The target was a DUF2087 domain-containing protein from Streptomyces, and the sequence used may cover just one domain of it. Its binding site was a largely helical surface, with a hydrophobic patch bordered by charged side chains.

Target sequence: MDQLLAALADPERLRLYARVVLEDLTPSESESPEARKHLGRLVATGLVERLPDGSLRADPAVFRRARPEEPRPDVPRRLVGFFAGGRLTTIPVRPAVRRELLAHLTSTLFEGGRSYSEREVNDAFRTVHDDTSALRRYSIENGLLVRERDGSSYRRVAA

Starting minibinder, 94 residues: SSKEKVEELIKRIIKELREKSDISSEKEKTIAEHFEVMFELIEFAVDDDFNEIMQEIFSAHLKAARRALEKYLGKEEAEKYLKEFNKILKEYLQ

Structure prediction before any mutation:
């Protein structure tokens, strides 16, 4: 939250954000060098999303993501280097390190005793990394998630 | 819970938008998101100060939601839904 509020403390940047929310931002407003810099900052913080057609929209989920994280109970010190800004920057290549990281992720993202669809699993992993298929596959390979008997849902393996 | 009341309100708004207009799914989603952001900011305010920047963010989303609802449903229906939303917020904040 504090980083997002700091990004909006500049009056012109806040004005441009409001224009994006209201869908009032004109092409001429967005093309000046100063406006491009402010809008680029808004995209970098996640307050605004640049769509494939080049248009902009306000991203509503950024405020939920910016709540003070409950400290994830201990990112172990040996894993801290794989995270930046609450997200995983790379999937470890060493199998033992990768397994330890996945054990941490699955214990924090999934409840024991609950069944999840593939979409729900992917959405949970997407909160920390874009390659959700890789995280899902590695979690199954390491026995941290199990595919249910119905072939279409998943459950966290109790530690 | 107040979150469930907001979710039900959003569902009712979307149903009416679909019945009374040719609104695109992208515009439907944008309207729902305005209400979600506004409630998220109110939830945050219960635990922390509701500063001037958060007030301006809330105001922008409220104005956008009102404008969109008035466009697709007319002023009377837009006011009805916004009054319901405000009632949910007042109950949450009491």
């Amino acid at each position: 939250m504090d980083q997002l509020l700091a990004a909006l403390a500049d009056p012109e940047r806040l004005r441009l954000y409001a224009r994006v929310v209201l869908e009032d931002l004109t092409p001429s407003e967005s093309e000046s060098p100063e406006a491009r810099k402010h809008l680029g900052r808004l995209v970098a913080t996640g307050l605004v999303e640049r769509l494939p057609d080049g248009s902009l929209r306000a991203d509503p989920a950024v405020f939920r993501r910016a709540r003070p994280e409950e400290p994830r109970p201990d990112v172990p010190r040996r894993l801290v280097g794989f995270f930046a800004g609450g997200r995983l920057t790379t999937i470890p290549v060493r199998p033992a390190v990768r397994r330890e990281l996945l054990a941490h992720l699955t214990s924090t993202l999934f409840e024991g005793g609950r069944s999840y669809s593939e979409r729900e699993v992917n959405d949970a992993f997407r909160t920390v990394h874009d390659d959700t298929s890789a995280l899902r596959r590695y979690s199954i390979e390491n026995g941290l998630l199990v595919r249910e008997r119905d072939g279409s849902s998943y459950r966290r393996v109790a530690a | 819970s107040s979150k469930e009341k907001v979710e039900e309100l959003i569902k009712r708004i979307i149903k009416e938008l679909r019945e009374k207009s040719d609104i695109s799914s992208e515009k439907e989603k944008t309207i729902a998101e305005h209400f979600e952001v506004m409630f998220e900011l109110i939830e945050f305010a219960v635990d922390d100060d509701f500063n001037e920047i958060m007030q301006e963010i809330f105001s922008a989303h409220l104005k956008a939601a009102r404008r969109a609802l008035e466009k697709y449903l007319g002023k009377e229906e837009a006011e009805k839904y916004l009054k319901e939303f405000n009632k949910i917020l007042k109950e949450y904040l009491q």

All structures and binding outcomes here were computed, not measured.

The binder started out using two helices. Helix 2 lay against target M1, P60 and F63 and formed salt bridges with target E23, R57 and R67. Helix 3 covered the hydrophobic stretch from target L5 to L22. Each variant was built from, and compared with, the best design up to that point, which I'll call the working design.

The first mutation was H61L in helix 3, where the histidine hydrogen-bonded to target Y17 and rested against V21. Predicted binding deteriorated relative to the starting design. The variant could not be placed reliably on the target, so there were no new contacts to read. Leucine is hydrophobic but its side chain cannot hydrogen-bond, which suggests that the link to the tyrosine hydroxyl mattered. The histidine stayed.

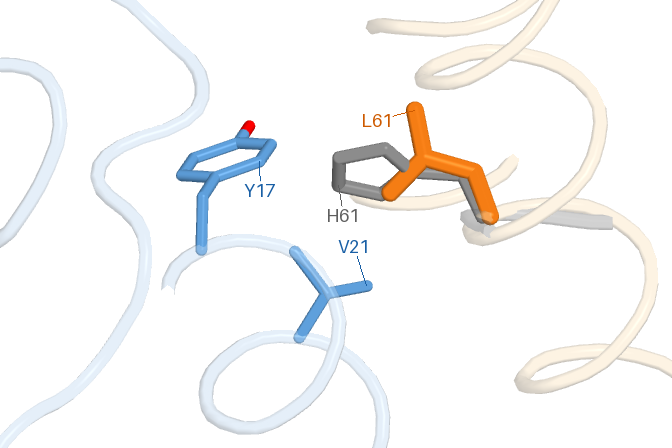
H61L, laid onto the earlier design's pose, with the old side chain in gray, the new one in orange, and target Y17 and V21 in blue. In every panel, a dashed line is a polar contact in that particular model; the description keeps to bonds found in a majority of the models.

Next came E33D with A60G. Binder E33 in helix 2 paired with target R57 and touched P60, while binder A60 in helix 3 sat against target A18 and V21. In this binder, the pair reduced predicted binding and was dropped. Again no dependable binding mode emerged. Aspartate has less reach than glutamate, and glycine both removes a methyl group and tends to destabilize helices, so either could have been responsible.

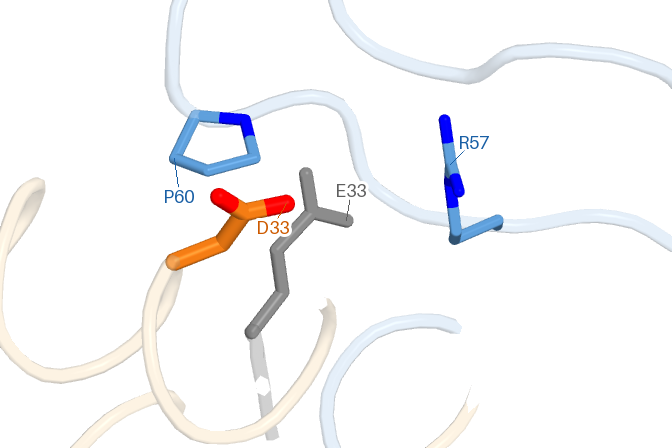
E33D on the binder, with target R57 and P60.

I53V and A60I were tried together in helix 3. The original isoleucine contacted target L5, L8 and A9, and the alanine contacted target A18 and V21. This variant showed better predicted binding and became the working design. Binder V53 kept the same partners, and I60 extended its reach to target L14. Elsewhere, binder E26 replaced E33 as the partner of target R57, and binder I57 lost touch with target Y17. Fuller coverage of the hydrophobic surface by I60 is a plausible explanation, although neither mutation was tested alone.

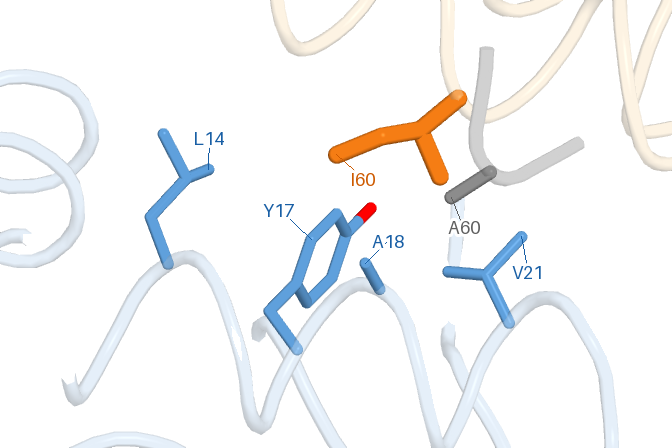
A60I on the binder, with target L14, Y17, A18 and V21.

K3E and E43M both involved the surroundings of target R67. Binder K3 in helix 1 held a positive charge near that arginine, and binder E43 in helix 2 leaned on it and formed a salt bridge. Computed binding improved over the working design, and both mutations were carried forward. At this stage E3 had no stable target contact and M43 only grazed target R77, but binder E40 gained a salt bridge to target R67. Relief of charge repulsion may have helped, with E40 making up for the lost pairing, but the two contributions could not be separated.

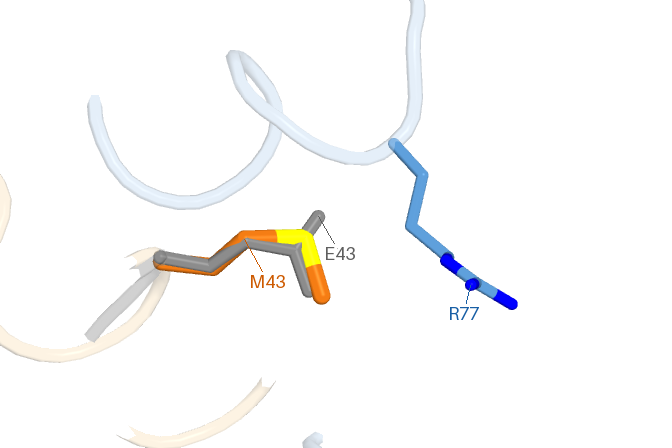
E43M with target R77, the old binder laid onto the new pose.

E40I then replaced that helix 2 glutamate, which lay along target R64 and R67 and paired with the latter. The mutation boosted predicted binding and joined the working design. The isoleucine stayed against both arginines and also reached target F63. The binder shifted, bringing its E36 against target R64, restoring the bridge from its E33 to target R57, and putting its K29 near that same positive charge. Arginine has a sizeable nonpolar stem, and covering those stems together with the phenylalanine was probably worth more than the salt bridge, though the shift may also have contributed.

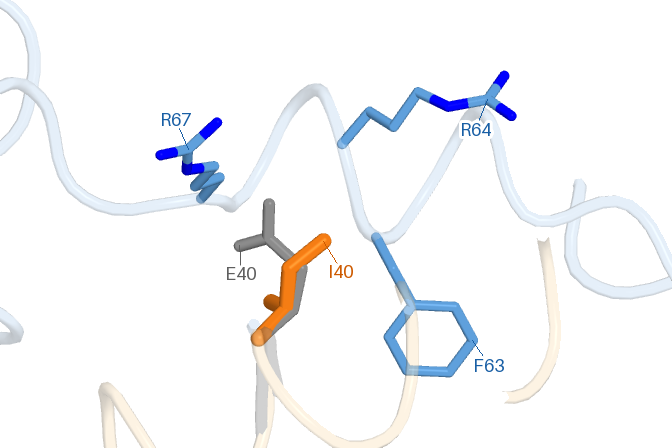
E40I with target F63, R64 and R67, the old binder laid onto the new pose.

D47P changed a binder loop residue that had no lasting contact with the target. The variant showed essentially unchanged predicted binding and was not kept. The proline just brushed target R77, and binder H61 added some packing against target Y17. The loop apparently tolerated a stiffer, uncharged residue without profiting from it.

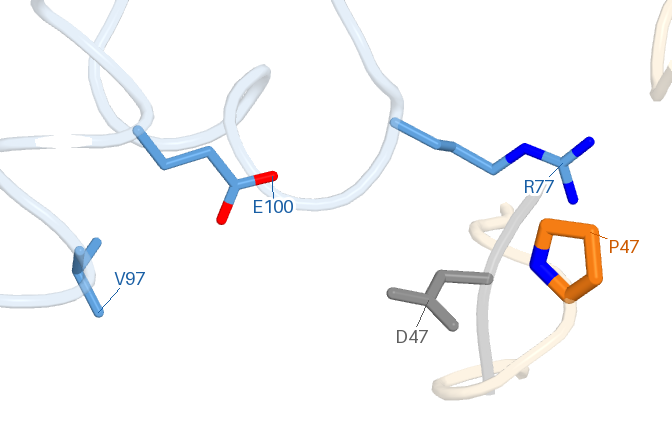
D47P on the binder, with target R77, V97 and E100.

The following variant combined E7Q and V37A. Binder E7 in helix 1 had no regular partner on the target, while V37 in helix 2 rested on target P60 and F63. Modelled binding held about steady, so the working design stood. Q7 remained out of contact, and A37 kept only target F63. Nearby contacts rearranged: target R57 switched from binder E33 to E26, and binder K29 moved away from it. The valine's full bulk seemed dispensable, unless those changes masked a loss.

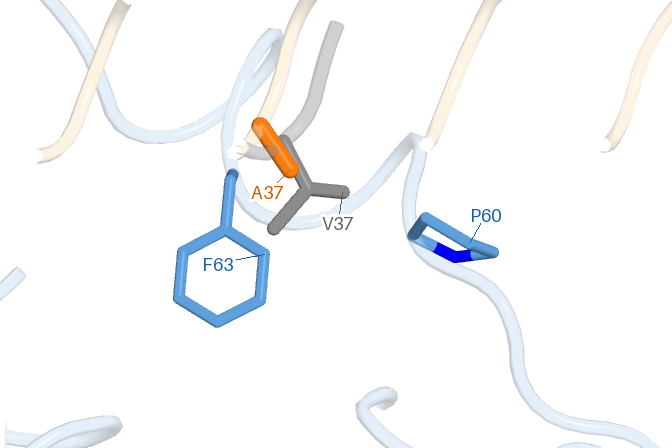
V37A on the binder, with target P60 and F63.

M43E and I60L came as a pair. By now binder M43 lay against target R67 and P68, and binder I60 covered target L14, A18 and V21. Together the mutations reduced predicted binding, and both were discarded. E43 recovered its salt bridge to target R67 but gave up the methionine's packing. L60 left target L14 and picked up Y17 and L22. Isoleucine's branching may have suited this surface better, or packing at position 43 may have outweighed charge pairing. The result could not distinguish the two.

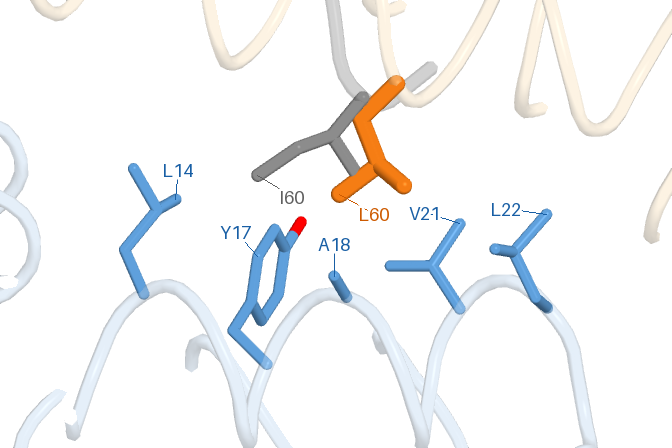
I60L on the binder, with target L14, Y17, A18, V21 and L22.

E7Q was also tried by itself, at the helix 1 position that made no consistent target contact. This variant showed about the same predicted binding and was left out. The glutamine found no partner either, as one would expect for a conservative change away from the interface.

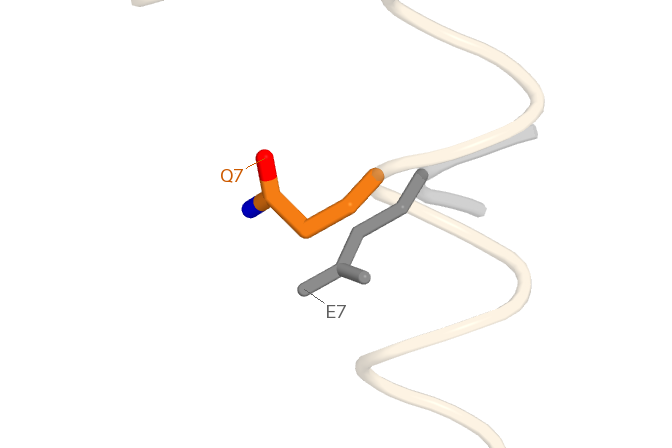
E7Q on the binder, with no target residue close enough to draw.

M43R was then combined with I57F. The methionine had been contacting target R67 and P68, and the helix 3 isoleucine sat against target L8 and F63. Predicted binding deteriorated sharply, and the working design was retained. F57 touched target L5 and Y17 as well as L8 and F63, while R43 only skimmed target G81. The binder moved, gaining loop contacts with target F82 and V93, but its E36 and I40 no longer packed against target R64 and its E33 lost target R57. The ring may have been too bulky for the middle of the interface, and the new arginine may have been repelled by target R67.

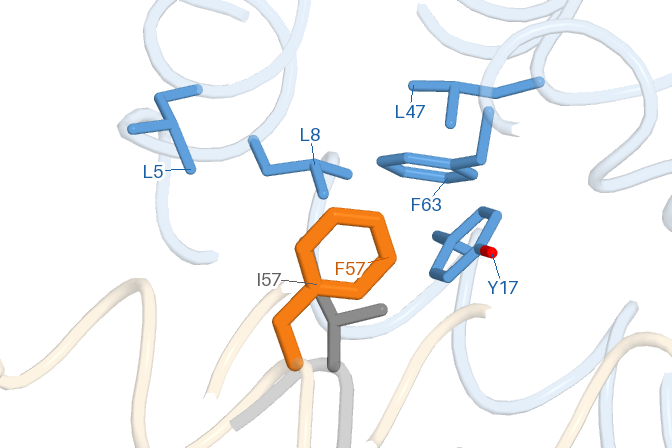
I57F on the binder, with target L5, L8, Y17, L47 and F63.

F44S and H61Y changed one ring on each binding helix. Binder F44 contacted target M1, A66 and P68, and binder H61 hydrogen-bonded to target Y17 while touching V21. The combination did not appreciably alter computed binding and was not adopted. Y61 preserved the histidine's interactions and also packed against target Y17. S44 made only glancing contact with target M1 and P68, and binder I57 lost target F63. Set beside H61L, this supported a preference for a hydrogen-bonding ring at position 61, though a gain there could have hidden a loss at 44.

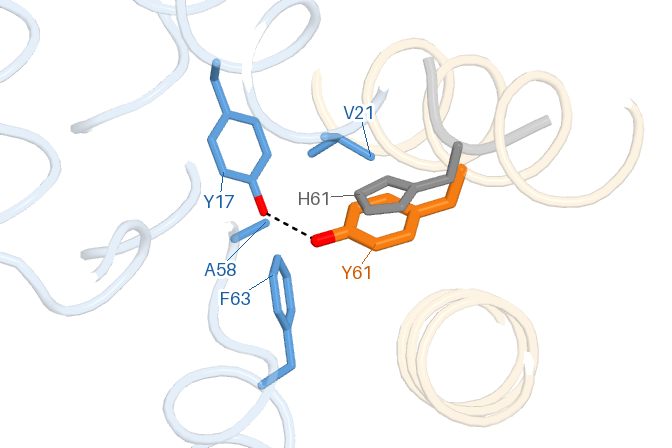
H61Y on the binder, with target Y17, V21, A58 and F63.

E26V and E36Y removed two acids from helix 2. Binder E26 had no persistent contact in the working design, whereas E36 lay against target R64 and formed a salt bridge with it. The variant showed poorer predicted binding and was set aside. Y36 still touched target R64 but could not pair with its charge, and V26 hardly reached target R57. Binder E33 also lost its bridge to that arginine, and V53 lost target L5. Removing negative charge beside an arginine-rich edge was a likely cost, though neither mutation could be singled out.

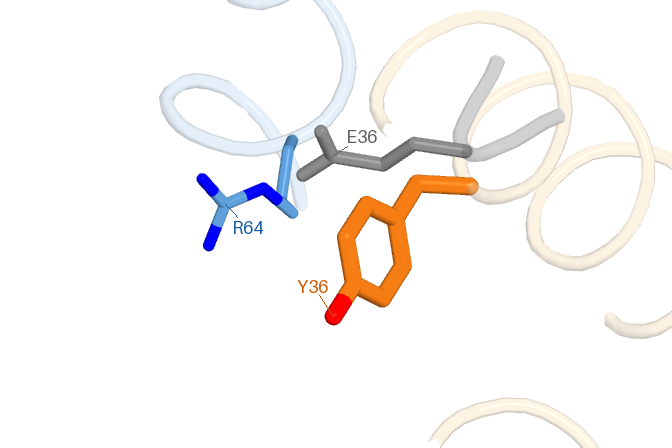
E36Y on the binder, with target R64.

D49E in the loop was paired with Y92G in helix 4, neither original residue having a stable target contact. Predicted binding stayed roughly level, and neither change was kept. The new residues did not engage the target either. The binder did shift, gaining a contact between its F50 and target L5 and losing the bridge from its E33 to target R57, but the contacts offered no clear reason for the movement.

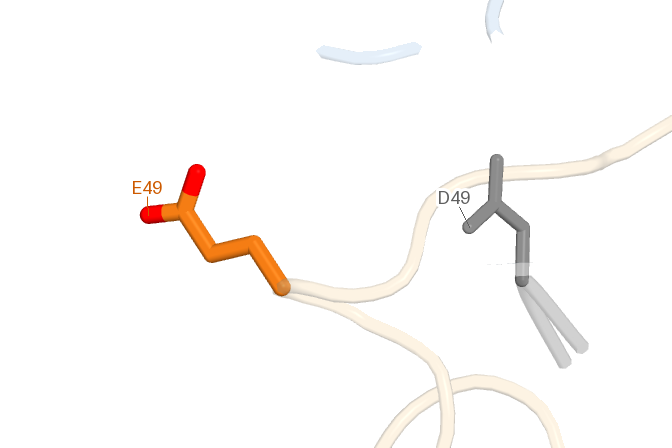
D49E, the old binder laid onto the new pose, with no target residue close enough to draw.

I40V and A64L made one side chain smaller and another larger. Binder I40 contacted target F63, R64 and R67, and binder A64 in helix 3 lightly touched target V21 and L22. In this binder, the pair greatly reduced predicted binding and was rejected. No trustworthy arrangement of the complex came out, so any explanation is tentative. Valine may have fallen short of target F63, or leucine may have crowded a spot with room only for something small.

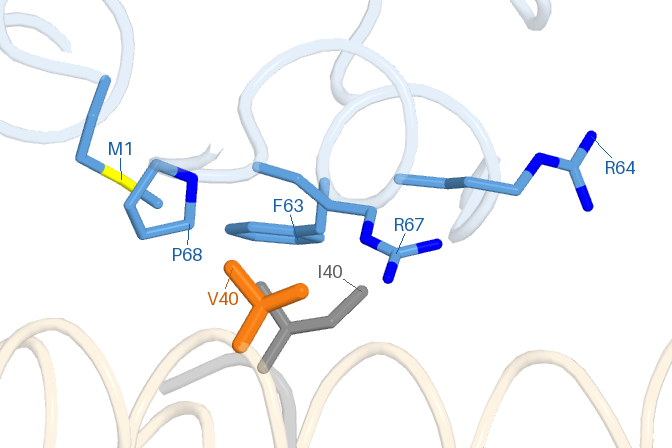
I40V on the binder, with target M1, F63, R64, R67 and P68.

D48W replaced a loop aspartate that had no steady partner on the target. The variant showed no real change in modelled binding, so the aspartate stayed. The tryptophan formed no lasting contact, which suggests that its large surface had nothing to settle against.

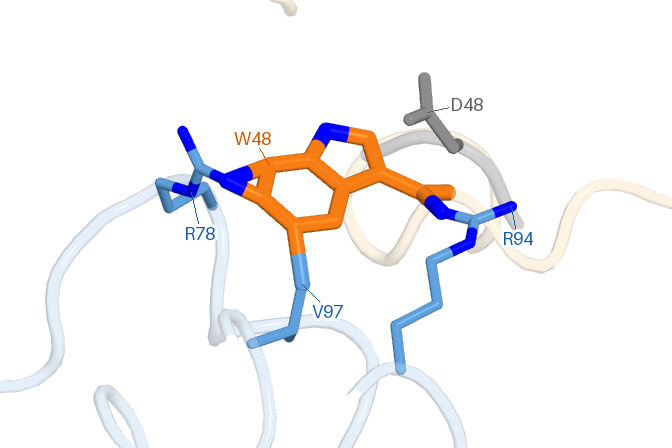
D48W on the binder, with target R78, R94 and V97.

D47A trimmed the neighbouring loop aspartate, likewise without a regular target contact. Predicted binding held about steady, and the working design was unchanged. The alanine did touch target F82, but such a small peripheral contact apparently added little, in line with the proline result at this position.

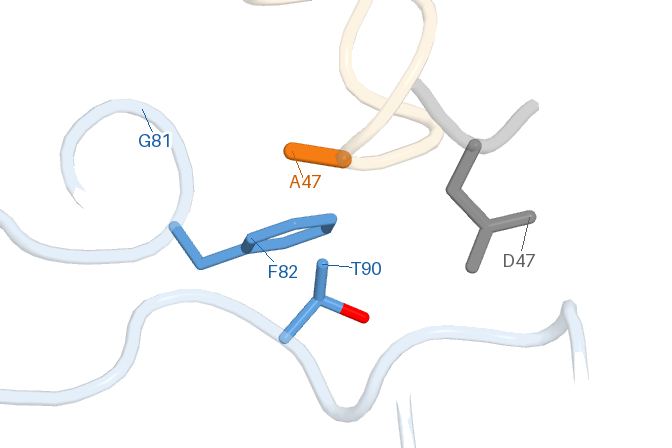
D47A with target G81, F82 and T90, the old binder laid onto the new pose.

The best design overall carried K3E, E40I, E43M, I53V and A60I. It was predicted to bind far better than the start, with a confidently modelled interface in which binder E3 also formed a salt bridge to target R67.

Final sequence: SSEEKVEELIKRIIKELREKSDISSEKEKTIAEHFEVMFILIMFAVDDDFNEVMQEIFSIHLKAARRALEKYLGKEEAEKYLKEFNKILKEYLQ

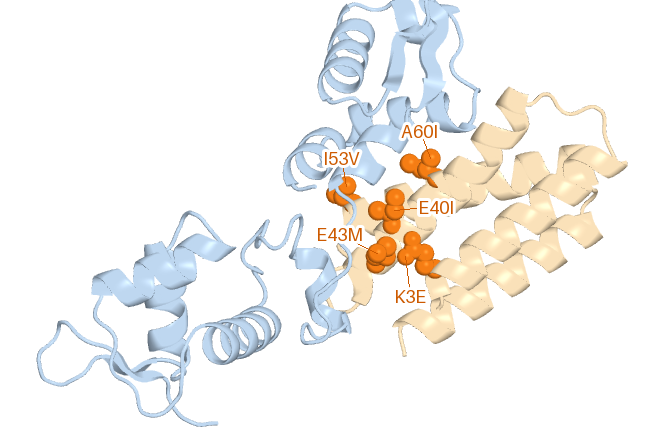
The whole final complex, with the target in pale blue, the binder in pale orange, and side chains that differ from the start as orange spheres.

For this target, the predictions favored a closely fitted hydrophobic centre. On binder helix 3, that meant medium-sized aliphatic residues at 53, 57 and 60, facing target L5, L8, L14, A18, V21 and F63, plus a hydrogen-bonding ring at 61 for target Y17. On helix 2, the clearest preference was isoleucine at 40, against target F63 and the stems of R64 and R67. Nonpolar binder residues at 37, 41, 43 and 44 completed that face.

Around the rim, the favored design matched charges: binder E3, E33 and E36 met target R67, R57 and R64 respectively, while binder K27 and R67, never varied, met target E23 and D24. The predictions argued against leucine at binder position 61. With the caution that these came from paired mutations, they also disfavored extra bulk at 57 or 64, glycine or leucine at 60, shorter side chains at 33 or 40, a charge at 43, and stripping the acids from 26 and 36. Changes at binder positions 7, 47 to 49 and 92 offered no predicted gain.